# Designing a minibinder against a globin

The target is a globin, or possibly one domain of it, with this sequence: MDQFGDVQQSFGRCLRENPDFVADFYQRLLASNERFPAMFAHTDWPKQNKLIRRGISMVITYAGSPGVARRQIEDIAKVHSRKGHAPVEPHMYDHWIESLLLTVQNSDPRYDTTLGKRWREALIPAIDFMRGSY

The starting design is an 80-residue minibinder: DPLEDLEAFFDAWLDDIDDEIEELEEMEESDDDEFYAALLSSLFGFGKPPEITKAEAKKAKRAVQKERRKVLALARRALA

Computed backbone of the complex, before any changes:
Amino acid sequence: MDQFGDVQQSFGRCLRENPDFVADFYQRLLASNERFPAMFAHTDWPKQNKLIRRGISMVITYAGSPGVARRQIEDIAKVHSRKGHAPVEPHMYDHWIESLLLTVQNSDPRYDTTLGKRWREALIPAIDFMRGSY
Amino acid sequence: DPLEDLEAFFDAWLDDIDDEIEELEEMEESDDDEFYAALLSSLFGFGKPPEITKAEAKKAKRAVQKERRKVLALARRALA
Repeated sequence: MDQFGDVQQSFGRCLRENPDFVADFYQRLLASNERFPAMFAHTDWPKQNKLIRRGISMVITYAGSPGVARRQIEDIAKVHSRKGHAPVEPHMYDHWIESLLLTVQNSDPRYDTTLGKRWREALIPAIDFMRGSY
Repeated sequence: DPLEDLEAFFDAWLDDIDDEIEELEEMEESDDDEFYAALLSSLFGFGKPPEITKAEAKKAKRAVQKERRKVLALARRALA
């Protein structure tokens, strides 16, 4: 099983080097799709800003150690499923991935295209599970 | 440096879980249900997320602590 310690290190650097990481991520996400501003119109931003870091950590850890956050990933998949409380169409995850990677690229002083490829590989297992659960 | 990066990764995650546990304890003492925030396991942040119990949050904390020990041990061996 592939280990993604390099991606975990990268996120650790992002959080240390960019205290605005979460704000930058959401600025990119909301700009990436015309439907998103309306969908986020009632978001509790103070609470969501606290929770997204944990979400990212769970997704990248799931790729190499799925047992650590499996229950939480399954719960997220239900929330975002077709009949869930906050449905996310499968194509919308692409906007999430690209917004995250742009934010990593602008936050991690060690970012390069090899590390970008590793990030994408780390995101795939959880994200594909979620979109397949739609 | 690699160990510090990994510590930053796991310690931020554990701090977020600890904040969640503290919030759940405060909600148990509150009469105002409108102040509970469903603690989000959401990737996007719209809609009402599922609620998590304090016991589930503590179990998640233990799992992350175990993973932290494993990953740091692997990183130390790789640097040796």

All structures here are computed, and whether binding rises or falls after each swap is a prediction that no measurement has confirmed.

## Round 1: W13→Y

W13, in the binder's first helix, rests against target residues R54, S57, M58 and T61. What happens when it becomes tyrosine?

Predicted affinity is lower, so the starting design remains the baseline, the best design so far. Y13 still meets R54, S57 and M58 but no longer reaches T61, and binder K70 loses its hydrogen bond to target S65. In this setting the smaller ring probably covers the patch less completely.

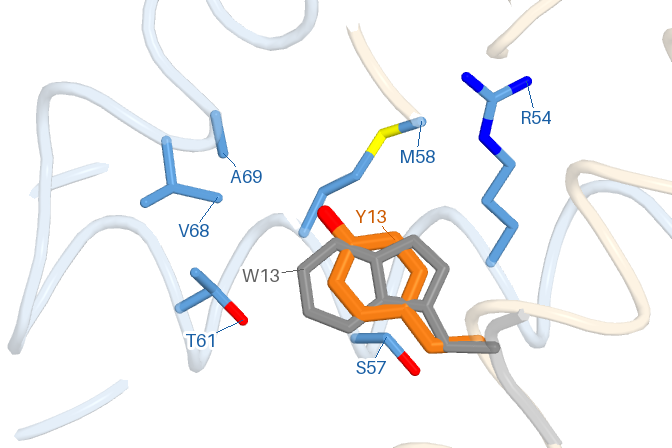
W13→Y beside target R54, S57, M58 and T61, with the old side chain in gray, the new one in orange and the target's residues in blue. Dashes in these pictures mark polar contacts in a single prediction; the text follows the consensus of the predictions, so the two can differ.

## Round 2: L6→Y

Earlier in the same helix, binder L6 lies against target Q8 and Q9. How does the design respond to a tyrosine here?

The swap is predicted to be harmless but no real gain, and the baseline stands. Y6 keeps both glutamine contacts and extends to target G5. This largely polar surface seems to accept a bigger side chain without rewarding it.

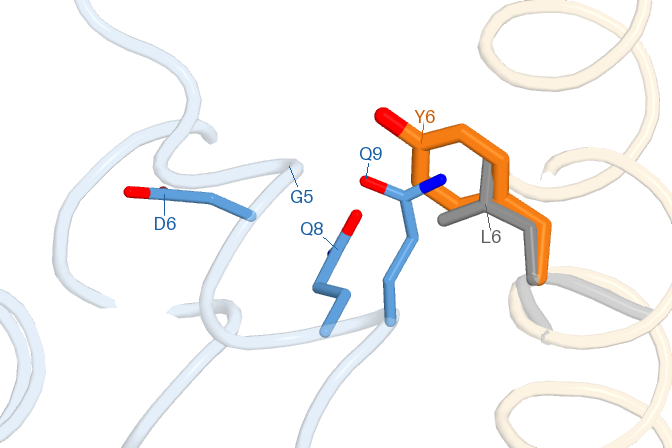
L6→Y with target G5, D6, Q8 and Q9.

## Round 3: E56→W

E56, in the binder's second helix, forms a salt bridge with target R71. What comes of exchanging it for tryptophan?

This variant is expected to be a weaker binder and is set aside. W56 leans on target Q72, the salt bridge is gone, and binder P50 parts from target V79. A large ring against a polar side chain is probably poor compensation for the charge pair.

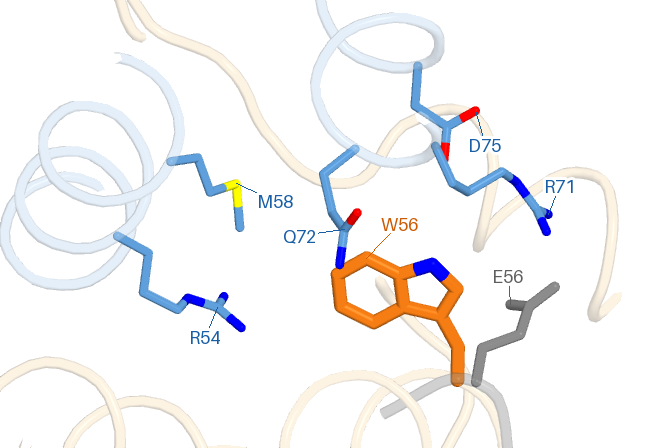
E56→W near target R71, Q72 and D75.

## Round 4: D16→K

Binder D16, in the first helix, pairs its negative charge with target R53. What does lysine do in its place?

Predicted binding is sharply reduced, and the baseline keeps D16. The variant cannot be placed on the target with any confidence, so its contacts cannot be read. A likely cause is that the swap both removes a salt bridge and brings a positive charge toward the target's already positive K50, R53 and R54.

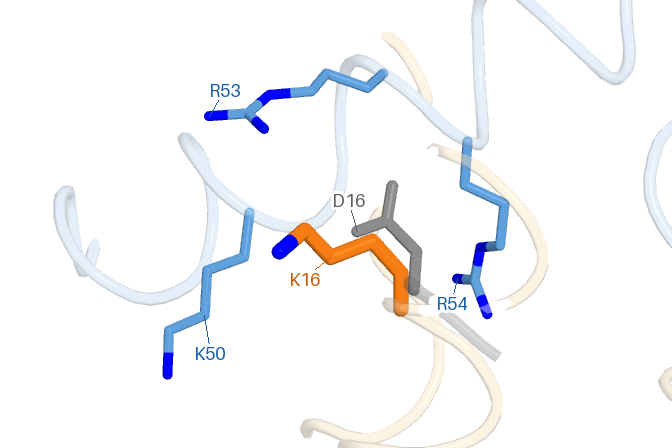
D16→K with target K50, R53 and R54.

## Round 5: A38→V

A38 sits in the binder's loop between the helices and only grazes target L51. Does changing it to valine matter?

It does: the modelled interface improves, and A38→V enters the baseline. V38 makes no consistent contact with the target, so contacts do not explain the gain. Valine's branched side chain restricts the backbone and might steady the loop, but that is conjecture.

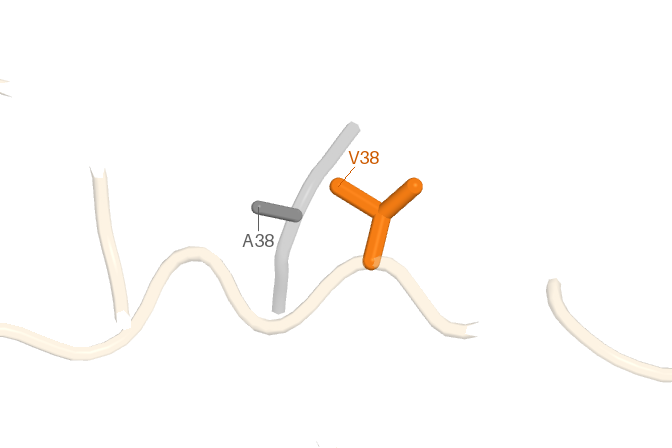
A38→V, with no target residue close enough to be drawn.

## Round 6: I17→D

I17, in the binder's first helix, just brushes target R54. How does an aspartate fare there?

The swap is predicted to be harmful and is dropped. D17 forms no lasting contact with the target, even though its charge complements arginine. Binder E4 does gain a salt bridge to target R16, so the contacts offer no clear explanation. Aspartate is a poor helix former and may unsettle the binder itself.

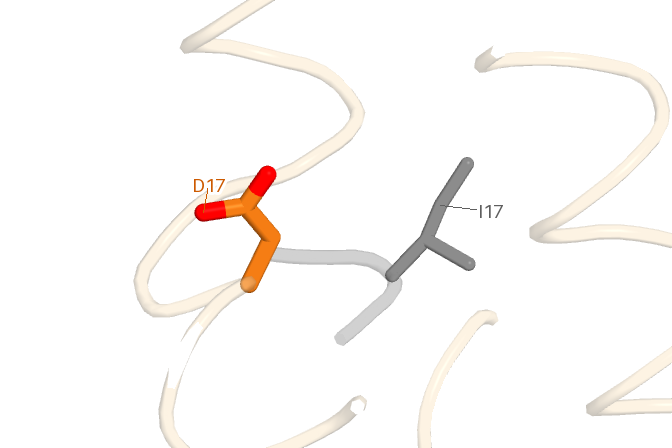
I17→D, with the old binder laid onto the new pose and no target residue near enough to show.

## Round 7: F44→Y

The binder's loop residue F44 nestles among target L29, F40, H80, V88, M92, Y93 and W96, and has a backbone hydrogen bond to target Y26. What follows from adding a hydroxyl to its ring?

Predicted binding is about unchanged, and the baseline keeps F44. The pose shifts, however: Y44 leaves this mostly hydrophobic pocket and rests on target A86. Binder L43 loses target Y93 and W96, while binder F46 picks up W96 and binder D19 pairs with target K50. These new contacts may offset the lost ones.

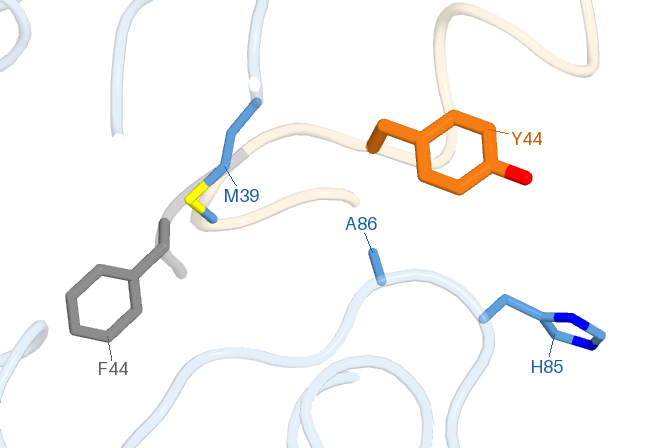
F44→Y with target M39, H85 and A86, the old binder laid onto the new pose.

## Round 8: W13→F, F44→K and K48→N

In the baseline, binder W13 covers target R54, S57, M58, T61 and V68, binder F44 occupies the pocket, and binder K48, also in the loop, has no regular partner. What do phenylalanine, lysine and asparagine at these respective positions do together?

The modelled interface deteriorates, and none of the swaps is kept. In a shifted pose, F13 misses target T61 and V68, K44 only skims target M39 and A86, and N48 settles against target L51 and I52. A smaller ring at 13 echoes round 1, and a charge is ill suited to a hydrophobic pocket, but the blame cannot be assigned to any one swap.

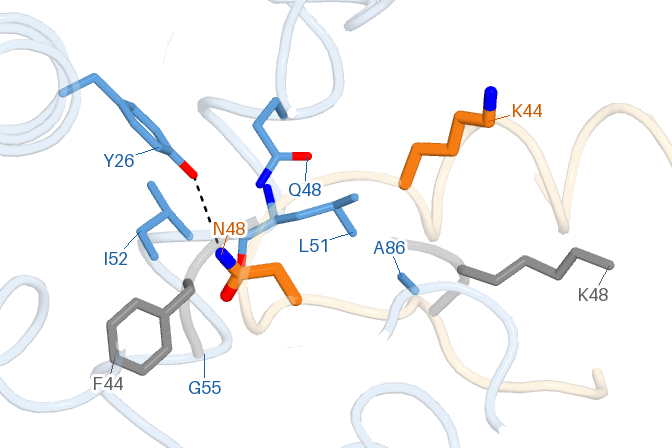
F44→K and K48→N with target Y26, Q48, L51, I52, G55 and A86, the old binder laid onto the new pose.

## Round 9: A63→F

A63, in the binder's second helix, makes only glancing contact with target V68. What is the effect of a phenylalanine here?

Predicted affinity is much lower, so alanine stays. F63 does pack against target M58, V68 and A69, but binder E67 loses both its hydrogen bond to target S65 and its contact with V68. The ring probably acts as a wedge, making contacts of its own at the expense of the surrounding fit.

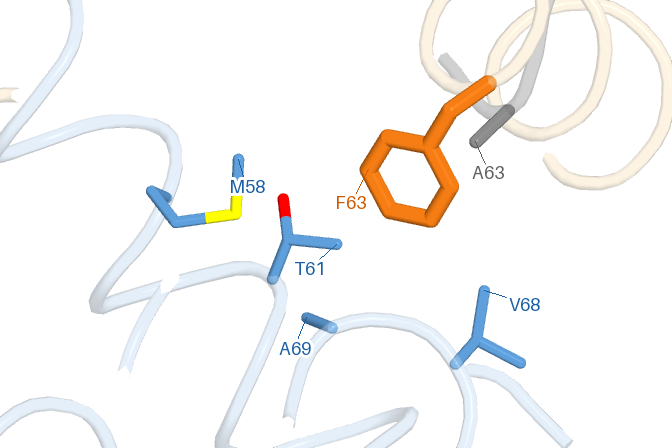
A63→F with target M58, T61, V68 and A69.

## Round 10: F44→N

Binder F44 still lies in the pocket lined by target F40, V88, W96 and their neighbours. What if it becomes a small, polar asparagine?

The variant is expected to be neither a stronger nor a weaker binder, and the baseline is retained. The pose moves, N44 rests on target T43, and binder L43 again loses target Y93 and its backbone hydrogen bond to W96. The contacts do not explain why so much can be lost at so little cost. Together with round 7, this suggests that F44 matters less than its snug fit implies.

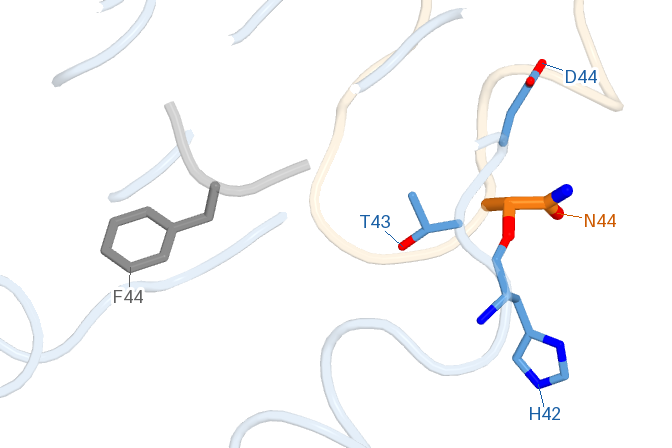
F44→N with target H42, T43 and D44, the old binder laid onto the new pose.

## Round 11: L39→N

L39, in the binder's loop, has no stable contact with the target. What difference does asparagine make?

The swap is predicted to be helpful and joins A38→V in the baseline. N39 only lightly touches target K47 and L51, while binder L40 gains target Q72 and binder E4 trades a backbone hydrogen bond to target R16 for packing against it. These modest changes do not clearly account for the gain. A polar side chain may simply suit this spot better than a leucine with nothing on the target to pack against.

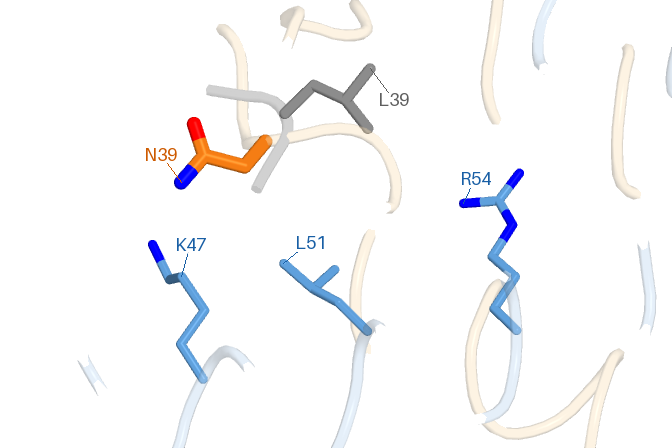
L39→N with target K47, L51 and R54.

## Round 12: F44→L

Binder F44 has the same pocket contacts as before, from target L29 and F40 through to W96. How does leucine, hydrophobic but not aromatic, compare?

Predicted binding is essentially unchanged, and F44 is kept. L44 stays in the pocket but touches only target V88 and W96. With tyrosine, asparagine and leucine all tolerated, the predictions appear fairly insensitive to this side chain.

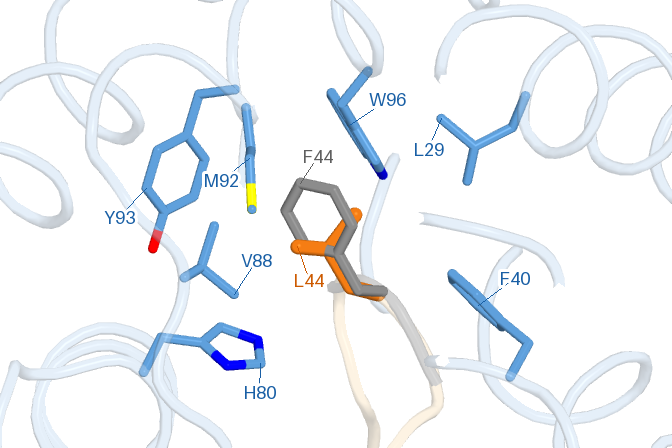
F44→L among target L29, F40, H80, V88, M92, Y93 and W96.

## Round 13: W13→Y, K48→D and P49→K

Binder W13 lies across target R54, S57, M58, T61 and V68. In the binder's loop, K48 is in faint contact with target V79 and H85, and P49 with V79. How do tyrosine at 13, aspartate at 48 and lysine at 49 perform as a set?

This design is expected to be a stronger binder, and all three swaps pass into the baseline. Y13 loses V68 but, unlike in round 1, holds on to T61. D48 packs against target H85, and their backbones share a hydrogen bond. K49 forms a salt bridge with target D44, which also gains a hydrogen bond from binder N39, and binder E20 switches its salt bridge from target R54 to K47.

The loop's new polar contacts are a plausible source of the gain, especially as W13→Y alone lowered predicted affinity earlier. Neither loop swap is tested by itself, though, and the baseline has changed since then, so no single swap can take the credit.

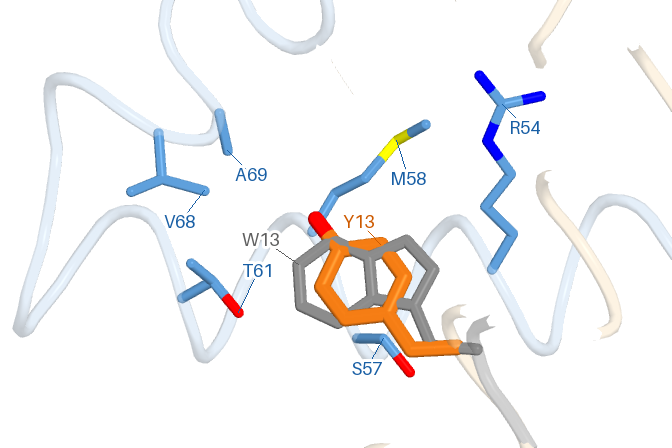
W13→Y with target R54, S57, M58, T61, V68 and A69.

## Round 14: E4→Q

Near the start of the binder's first helix, E4 lies against target R16 and forms a salt bridge with it. What happens if the shape is kept and the charge removed?

Predicted affinity stays about level, and the baseline keeps E4. Q4 still packs against R16 and now hydrogen-bonds to it. A neutral polar partner seems sufficient, perhaps because binder D5 also offers that arginine a negative charge.

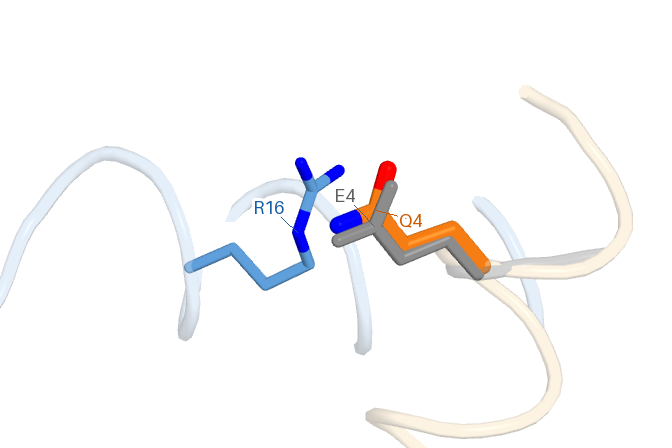
E4→Q beside target R16.

## Round 15: E20→L

Binder E20, in the first helix, now pairs with target K47. What results from putting leucine there?

Predicted binding is reduced, and the swap is discarded. The pose shifts, L20 packs against target R54, and binder N39 loses its hydrogen bond to target D44 and its contact with K47. Leucine cannot form a salt bridge, and the loss of this one may loosen the polar network nearby.

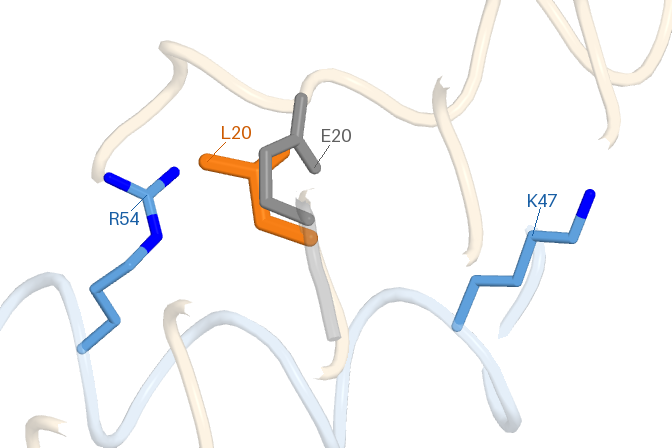
E20→L with target K47 and R54.

## Round 16: D5→F, F46→L and D48→E

D5, in the binder's first helix, touches target Q9 and forms salt bridges with target R13 and R16. In the binder's loop, F46 packs against target M39, F40, A86 and V88, and D48 holds target H85. What do phenylalanine at 5, leucine at 46 and glutamate at 48 add up to?

The combination is predicted to be harmful, leaving the baseline as it is. F5 spreads over target Q9, G12, R13 and R16 without the salt bridges, and L46 no longer reaches A86 or V88. E48 keeps a backbone hydrogen bond to H85 but packs against target H42, and binder N39 lets go of target D44. Lost charge pairing, thinner packing and a rearranged loop could each contribute, and this round cannot separate them.

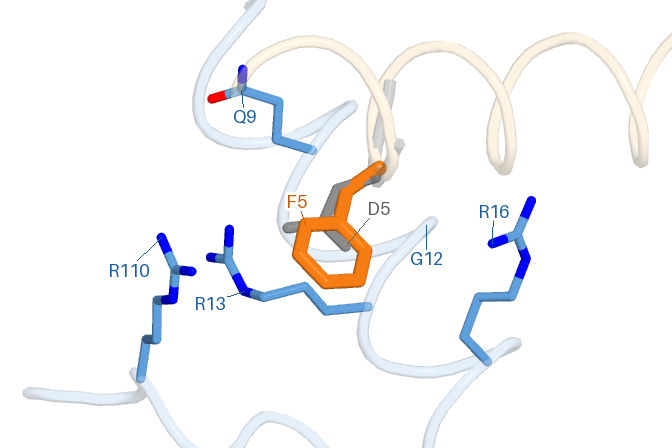
D5→F with target Q9, G12, R13, R16 and R110.

## Round 17: D5→N

Binder D5 rests on target Q9 and R13, with salt bridges to R13 and R16. How does the design fare with asparagine, its uncharged counterpart?

The modelled interface is about as good as before, and D5 stays. N5 preserves the packing on Q9 and R13 and makes a hydrogen bond to R16. The charge therefore looks dispensable while binder E4 remains, so its loss alone is unlikely to explain round 16.

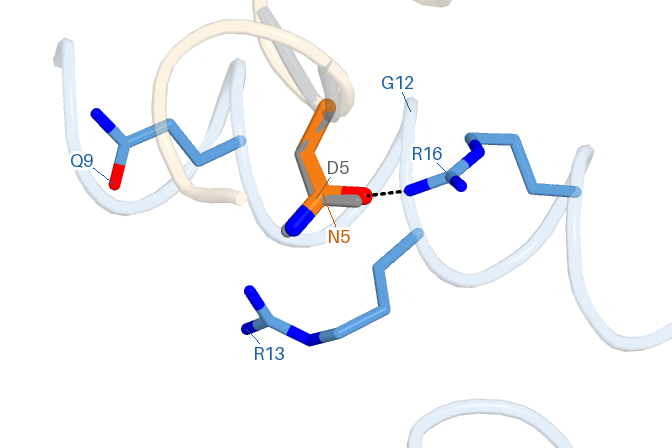
D5→N with target Q9, G12, R13 and R16.

## The best design

The best design is the baseline set in round 13, carrying W13→Y, A38→V, L39→N, K48→D and P49→K. It is expected to be a much stronger binder than the starting design, and its interface is predicted with confidence.

Its sequence is: DPLEDLEAFFDAYLDDIDDEIEELEEMEESDDDEFYAVNLSSLFGFGDKPEITKAEAKKAKRAVQKERRKVLALARRALA

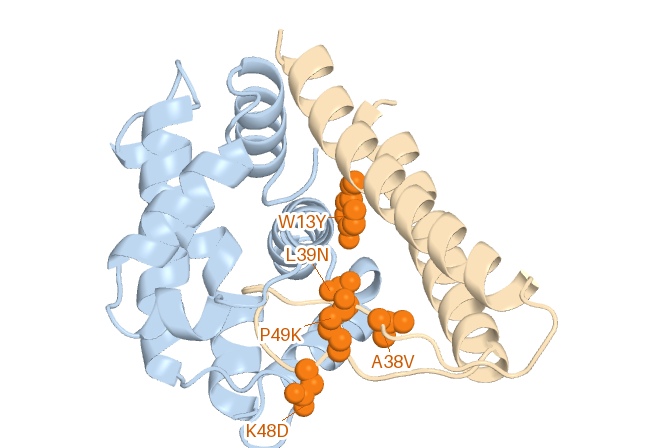
The whole final complex, with the target in pale blue, the binder in pale orange and the side chains that differ from the start as orange spheres.

## What this target wants from a binder

The predictions favor acidic side chains on the binder's first helix, facing the target's basic stretch of K47, K50, R53 and R54. Binder D16 and E20 are the tested examples, and binder D19 and E23 add further salt bridges. Near target R13 and R16 the demand is looser, and either binder position 4 or 5 can take a neutral amide.

The same helix supplies aromatic packing. Binder F9, never varied, lies against target F11, S57 and I60. At binder position 13, the favored designs have a large ring that spans target R54, S57, M58 and T61: tryptophan, or tyrosine in the company of the loop swaps.

The binder's loop places L43, F44 and F46 in the hydrophobic pocket around target F40, V88 and W96. Position 44 tolerates quite different side chains, while 43 and 46 are never tested alone. The predicted gains all involve the loop's flanks: valine at 38, asparagine at 39 and, as part of a combined change, aspartate at 48 and lysine at 49. In the best design, N39 and K49 engage target D44, and D48 engages target H85.

Above all, the predictions argue against a positive charge at binder position 16 and a bulky ring at 63, where alanine fits. They also disfavor aspartate at 17, and hydrophobic replacements for the salt-bridging glutamate at 20 or, in the starting pose, at 56.